# Shaping a minibinder for ribosomal protein bS16

The target is bS16, a protein of the small ribosomal subunit. Its binding site combines an exposed nonpolar patch with a rim rich in arginine and lysine.

Target sequence: MVRLRMKSFGRRHRPFFRICAMDIRSPRDGRAIEELGHHDPMVRNVDARTVLNVSRIRYWLSVGAQPSDKVQALLNRYKITKPAPGEHWEVPEAPAATPAPASLSQAPAAAPTAPSAS

Starting binder, a helical protein of 93 residues: PSPDDREENREIIDAFADHFEYYAAEAAKNGEFSEEALEFVSGIHDFFKDDPDALFMELLKASMDRMRANYGDDPKAMRAARDLLEKIIALYQ

The predicted pose of the binder on its target:
Amino acid sequence: MVRLRMKSFGRRHRPFFRICAMDIRSPRDGRAIEELGHHDPMVRNVDARTVLNVSRIRYWLSVGAQPSDKVQALLNRYKITKPAPGEHWEVPEAPAATPAPASLSQAPAAAPTAPSAS
Amino acid sequence: PSPDDREENREIIDAFADHFEYYAAEAAKNGEFSEEALEFVSGIHDFFKDDPDALFMELLKASMDRMRANYGDDPKAMRAARDLLEKIIALYQ
Repeated sequence: MVRLRMKSFGRRHRPFFRICAMDIRSPRDGRAIEELGHHDPMVRNVDARTVLNVSRIRYWLSVGAQPSDKVQALLNRYKITKPAPGEHWEVPEAPAATPAPASLSQAPAAAPTAPSAS
Repeated sequence: PSPDDREENREIIDAFADHFEYYAAEAAKNGEFSEEALEFVSGIHDFFKDDPDALFMELLKASMDRMRANYGDDPKAMRAARDLLEKIIALYQ
């Protein structure tokens, strides 16, 4: 089972967070299966604070990954839901900011197989 | 919240409380808040605005507890911490 979690990676003087797919059976400090984005609260442009790989997040949701409460709040803010079979994407009322464009656009072929190691 | 969510929340709160301490101590030394300290205030507001109020209150408590532990004998640092706290609260509501 996979969770979508926020992990702190900041230095002592600058907070920085990553959104990660994690195997629930891994140790709490274990390696992420995949990095799905980040949040830097110190970026002056509020719209650029959050960078999310939306296509990869939607893939993990489609295979049953469970977001933490904090990650779920972030997904709600940016209107990211799992693909439905009929695939109606609901658009909530617009937030004050839009997400930055995903820096890792969708290329699943570039992320091969191998989450195997461990 | 689940135990895993509580662990995640603690990690997040610790990161922000550490930086709260840094910016409060900086302001006490310099006599004013830097641009980075003011950006941190904005960053907290944006980060926590969709979360339960209880989580935000845990952050405020953790920040002041850290200040008391490390700067409790320093009146300038404790005043700067209260001033920083008030800025954060004012933006939150």

The target's M6, P15, F17, P41 and M42 form the patch, with R3, R5, R44, R49, K70 and R77 around it. The binder meets this surface mainly through its first two helices. All structures and outcomes here are computed rather than measured, with shifts in binding inferred from how a model rates each predicted interface. Each candidate is compared with its parent, the best design so far, and its changes carry forward only if it outperforms that parent.

## The start of helix 1

What happens when the binder receives D5L? The change is predicted to diminish binding. The binder's D5 forms a salt bridge with target R3 and rests against S68 and D69. Leucine keeps the latter contacts and removes a negative charge from beside D69, but gives up the bridge, which seems to matter more than the relief from repulsion.

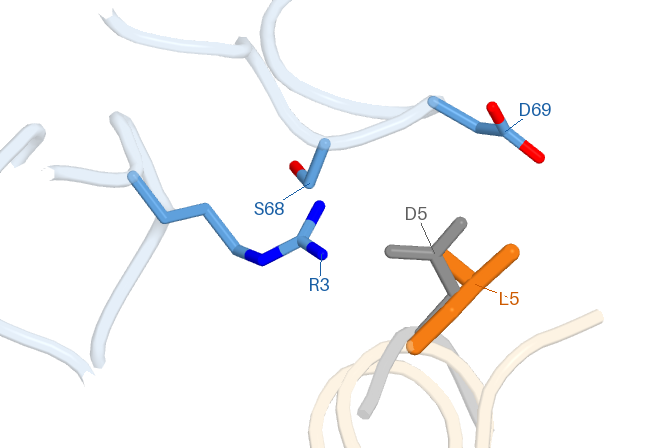
D5L beside target R3, S68 and D69, with the old side chain gray, the new one orange and target residues blue. The close-ups each come from a single predicted structure, whose polar contacts are dashed; a bond that most other predictions lack is treated as absent in the text.

How does D5Y fare at the same position? The modelled interaction gets much weaker. The binder can no longer be placed reliably, so the tyrosine's contacts are unknown. Like leucine, it cannot form a salt bridge with target R3, and its larger ring may also be hard to accommodate.

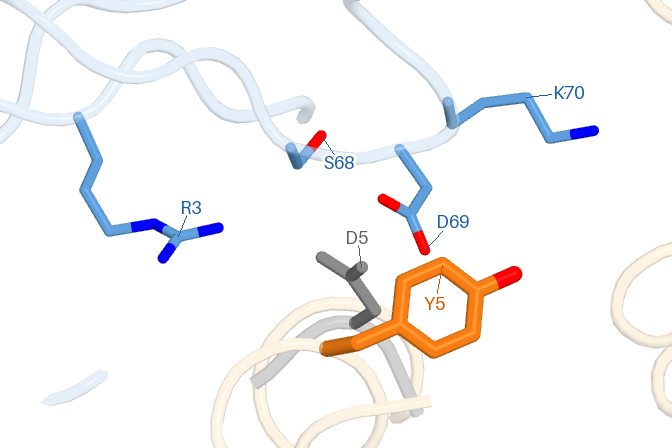
D5Y near target R3, S68, D69 and K70.

## The central patch and its edges

What follows from combining E8H and F47Y? This candidate underperforms badly in silico and has no dependable docking position. In the parent, E8 hydrogen-bonds to target S68 and the backbone of M6, while F47 nestles among target M6, F17, H39 and K70. Histidine may fail to reproduce those bonds, and tyrosine adds a hydroxyl that needs room and a partner. Either could be responsible.

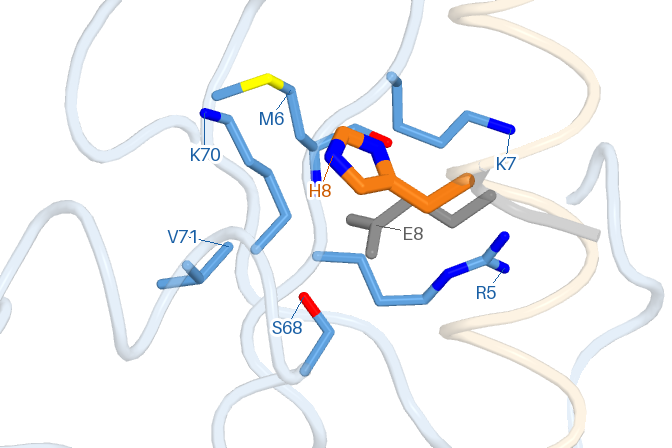
E8H laid onto the parent's pose, near target M6, S68 and K70.

What about D4Q with H19F? Predicted binding is about unchanged. Q4 loses the salt bridges to target R3 and R5. F19 gives up histidine's hydrogen bonds to the backbone of target R11, R12 and R14, but still lies against H13, R14 and P15 and now reaches M42. Nonpolar contact may offset the polar losses, or those bonds may contribute little.

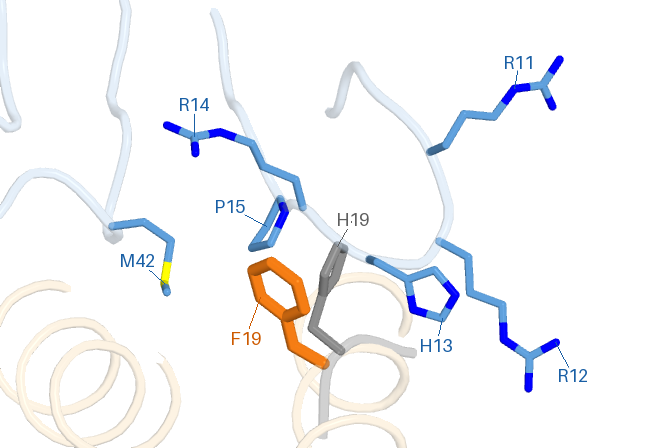
H19F beside target R11 through P15 and M42.

How does the interface respond to G43I and F47E? The pair is predicted to diminish binding sharply, leaving the binder's placement uncertain. Binder G43 only grazes target P41 and R49, and a branched side chain may not fit there. F47E puts a charge where an aromatic ring met target M6 and F17. Both are plausible costs, and this candidate cannot separate them.

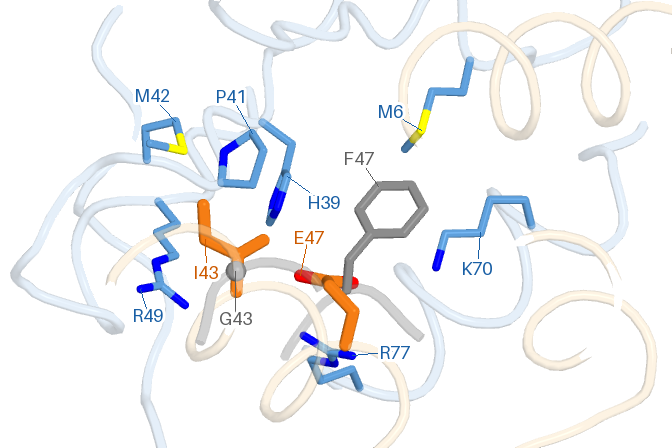
F47E and G43I laid onto the parent's pose, near target M6, H39, P41, R49 and K70.

Where do D5L, F16V and H19N together leave the design? The modelled interaction weakens. Binder F16 covers target P15, F17 and P41, whereas the smaller valine scarcely reaches F17. N19 retains a hydrogen bond to the backbone of target R14. L5 again lacks the R3 bridge, and target R5 switches partners from binder D4 to E11. Since D5L is unfavorable alone, the cost of the other changes remains unclear.

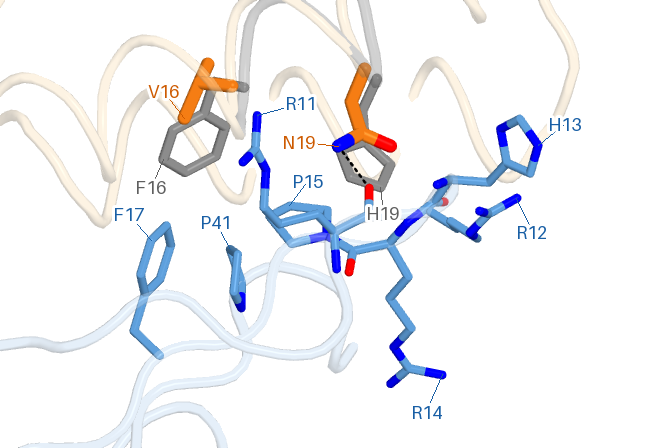
H19N and F16V with target H13, R14, P15, F17 and P41.

What is the effect of E11D, D18L and D46P? They are predicted to diminish binding greatly, and no trustworthy arrangement emerges. In the parent, E11 touches target S8, D18 brushes R12, and D46 forms salt bridges with R49 and R77. Proline is a natural suspect because it removes that charge and tends to disrupt helices, although it is not tested alone.

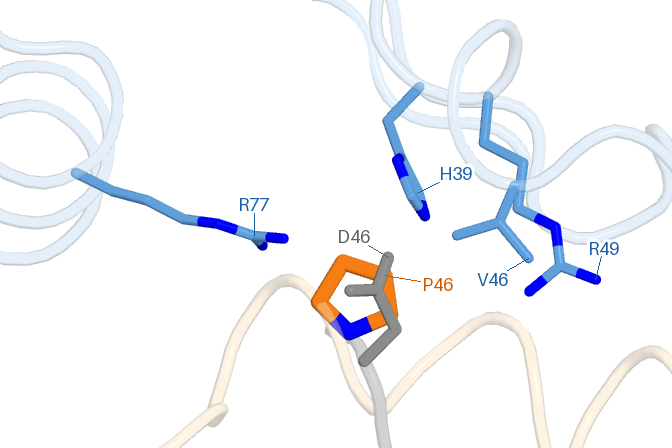
D46P near target H39, V46, R49 and R77.

How do D4E and E39I compare with the parent? This candidate outperforms it in silico and becomes the new parent. E4 keeps the salt bridge to target R3 but not to R5. I39 loses the bridge to target R49 while staying against M42 and R44. Isoleucine may suit the methionine and the hydrocarbon stretch of the arginine better than glutamate does, but the contacts alone do not explain the gain.

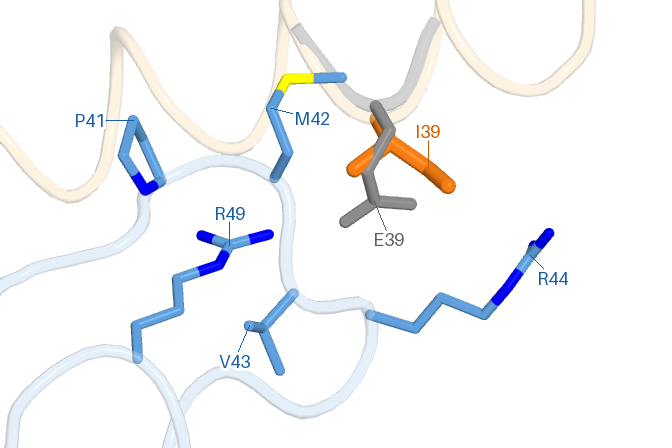
E39I beside target M42, R44 and R49.

What comes of P3E, I12M and D51S? The modelled interaction gets weaker. Binder position 3 has no lasting contact either way. M12 touches target F17 and K70 but misses M6, which isoleucine reached, and S51 loses aspartate's salt bridge to K70. Binder D5 also loses a hydrogen bond to the backbone of target D69. Any of these losses could contribute.

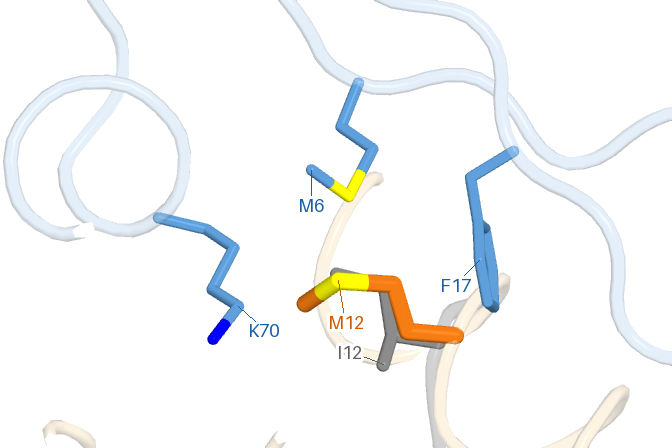
I12M with target M6, F17 and K70.

Suppose the changes are E8K, H19W and S42W: what then? Predicted binding falls steeply, and the model cannot settle on a bound position. The parent's E8 hydrogen-bonds to target M6 and S68, H19 to the backbone of R12 through R14, and S42 to R49. Lysine reverses a charge facing a basic surface, and the tryptophans add considerable bulk, so several causes are possible.

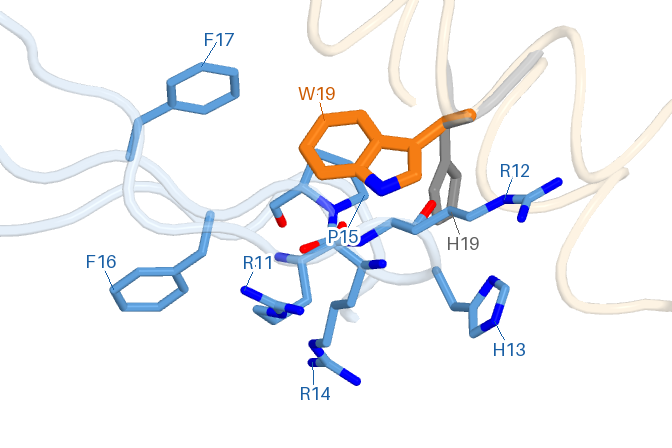
H19W laid onto the parent's pose, beside target R11 through F17.

How does I12M fare alongside E58Q and S63M? This combination is predicted to boost binding, and all three changes carry forward. Here M12 touches target M6, F17 and K70, just as isoleucine did. Binder positions 58 and 63 lie in helix 3 without persistent target contacts, so any effect is probably indirect. Methionine at 12 thus appears in both a loss and a gain, and cannot take the credit by itself.

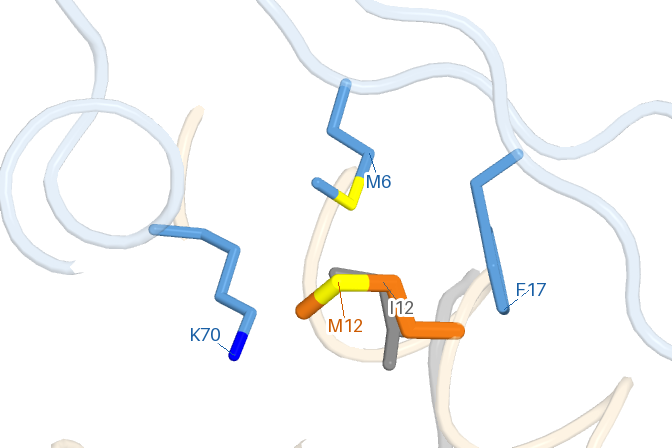
I12M against target M6, F17 and K70.

## The basic rim and the target's loops

What does S42D do alone? The modelled interaction stays about level, so the parent keeps serine. In helix 2, a hydrogen bond to target R49 becomes a salt bridge. That arginine already pairs with binder D46, which may leave little to gain from another acid.

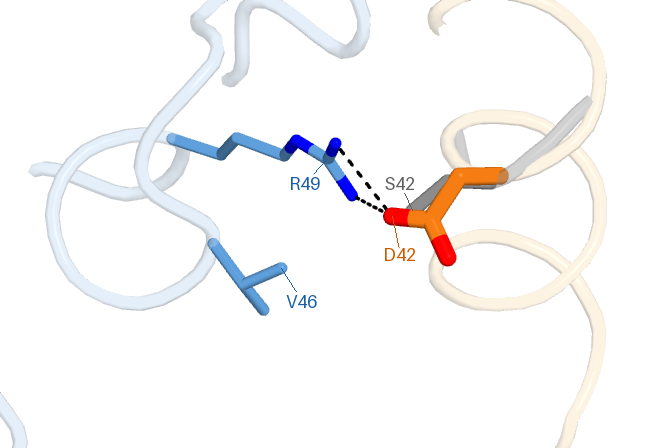
S42D beside target V46 and R49.

What happens with P1E, I39M and D51A? The candidate underperforms by a wide margin in silico, with no reliable binding geometry. In the parent, P1 skims target D69, I39 leans on M42 and R44, and D51 pairs with K70. Both candidates that remove the charge at 51 fare poorly, which suggests its salt bridge matters, though each carries other changes.

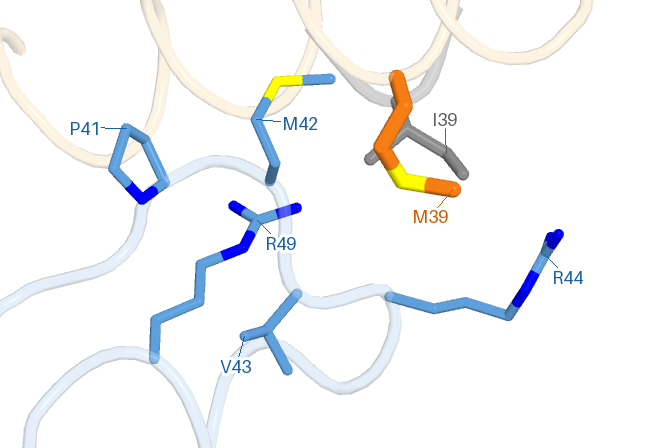
I39M near target M42, R44 and R49.

How does the binder respond to Y23I, in helix 1? The modelled interaction gets stronger, and this candidate becomes the parent. Tyrosine touched target M42, whereas isoleucine makes no consistent target contact. Binder E36 now meets M42, and H19 loses contact with target R14. The gain belongs to this single change, perhaps because removing the large ring lets its neighbors settle better around M42.

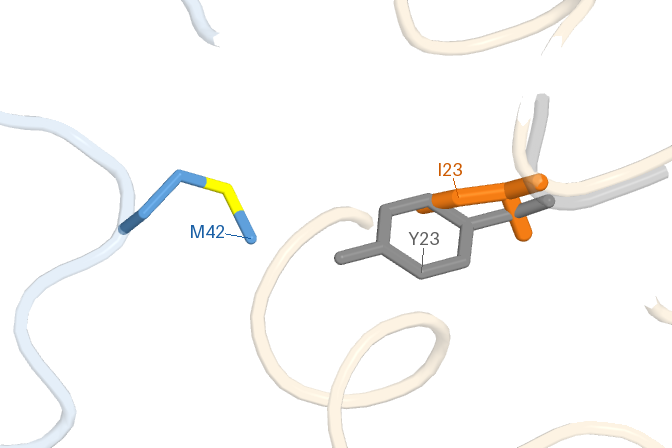
Y23I with target M42.

What do H19Q and A27Y do together? Predicted binding holds roughly steady. Glutamine preserves histidine's hydrogen bond to the backbone of target H13 and its contacts with H13 and P15, which may be enough at this loop. Binder positions 19 and 36 both lose touch with target M42, and Y27 finds no regular partner on the target.

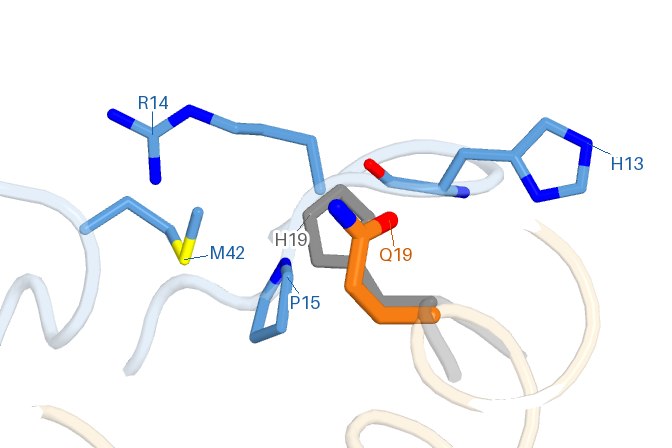
H19Q beside target H13, R14, P15 and M42.

And H19Q with Q58E and E86L? This candidate also roughly matches the parent in silico. Q19 holds the target loop in the same way, while binder M12 slips away from target M6. Positions 58 and 86, in helices 3 and 4, remain outside the interface. Restoring E58 without apparent cost hints that glutamine is not essential there.

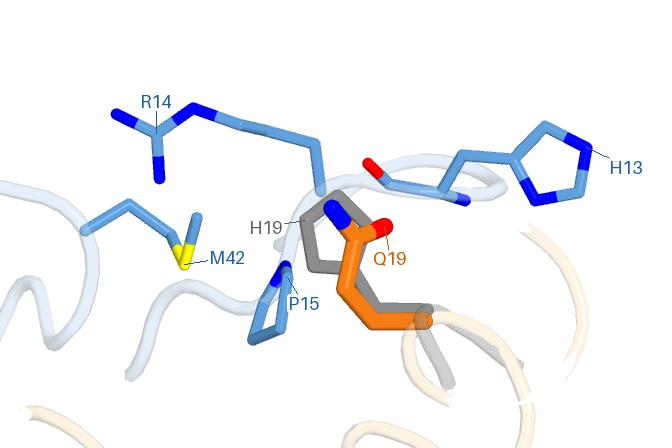
H19Q with target H13 through P15 and M42.

## The acidic positions of the binder

What results from D5E and D50L? They are predicted to diminish binding. E5 retains all of aspartate's contacts, including the bridge to target R3. L50, in the loop after helix 2, loses the salt bridge to target R77, which also loses a backbone hydrogen bond from binder D46 and contact with binder K49. This points toward D50L, without isolating it.

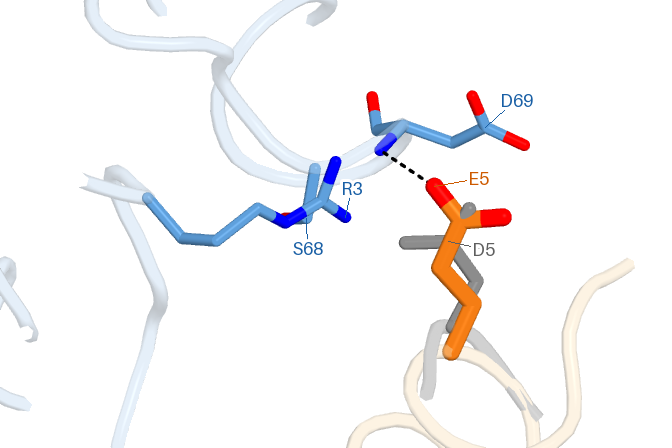
D5E beside target R3, S68 and D69.

How do D5H and F16I fare? The modelled interaction becomes far weaker. H5 touches only target S68, losing the R3 salt bridge and the hydrogen bond to the backbone of D69. I16 still meets target F17 but no longer spans P15 and P41. Helix 1 probably suffers from losing a charged anchor and nonpolar coverage together.

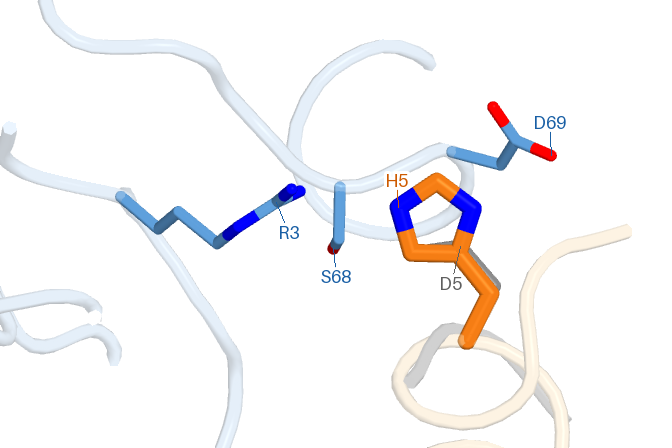
D5H near target R3, S68 and D69.

What is the effect of E4D with S42D? Predicted binding is essentially the same, and the parent stays. D4 forms salt bridges with target R5 and R28 as well as R3, D42 pairs with R49, and binder E11 gains a bridge to K7. Exposed ion pairs compete with water, which may explain the lack of benefit. Since S42D alone is also neutral, the earlier gain from D4E and E39I more likely comes from position 39.

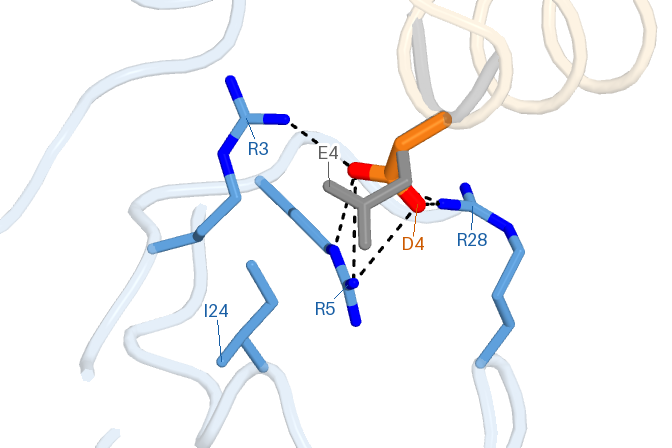
E4D with target R3, R5, I24 and R28.

## The whole interface

The best design carries D4E, I12M, Y23I, E39I, E58Q and S63M. It far outperforms the starting binder in silico, and its interface is predicted with confidence.

Final sequence: PSPEDREENREMIDAFADHFEYIAAEAAKNGEFSEEALIFVSGIHDFFKDDPDALFMQLLKAMMDRMRANYGDDPKAMRAARDLLEKIIALYQ

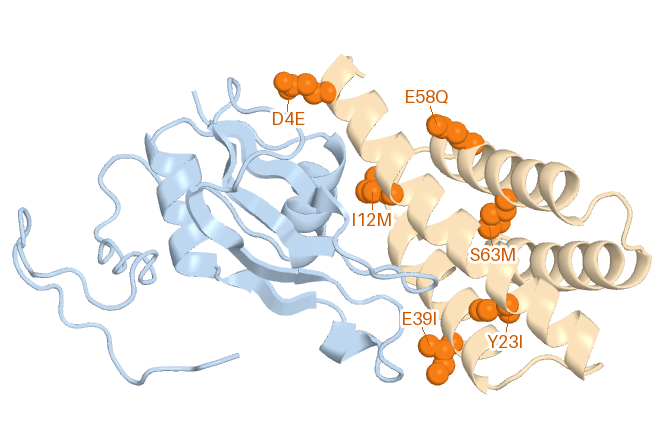
The final complex, with the target pale blue, the binder pale orange and side chains that differ from the start as orange spheres.

The predictions favor a nonpolar center on the binder. Phenylalanine at 16 covers target P15, F17 and P41, while phenylalanine at 47 and methionine or isoleucine at 12 meet M6, F17 and K70. Near target M42, they favor isoleucine over tyrosine at 23, and probably isoleucine at 39.

Around that center, they favor acids in particular places: binder D5 for target R3, E8 for S68 and the M6 backbone, D46 for R49 and R77, D50 for R77, and D51 for K70. Of these, only D5 is tested by single changes. There is more freedom at 4 (aspartate or glutamate), 42 (serine or aspartate) and 19 (histidine, glutamine or apparently phenylalanine), and extra salt bridges at 4 and 42 bring no predicted gain.

The predictions argue against uncharged replacements for D5. With less certainty, because the changes come in groups, they also argue against shrinking F16, making F47 more polar, removing the other anchoring acids, adding bulk at 42 or 43, and putting proline into helix 2.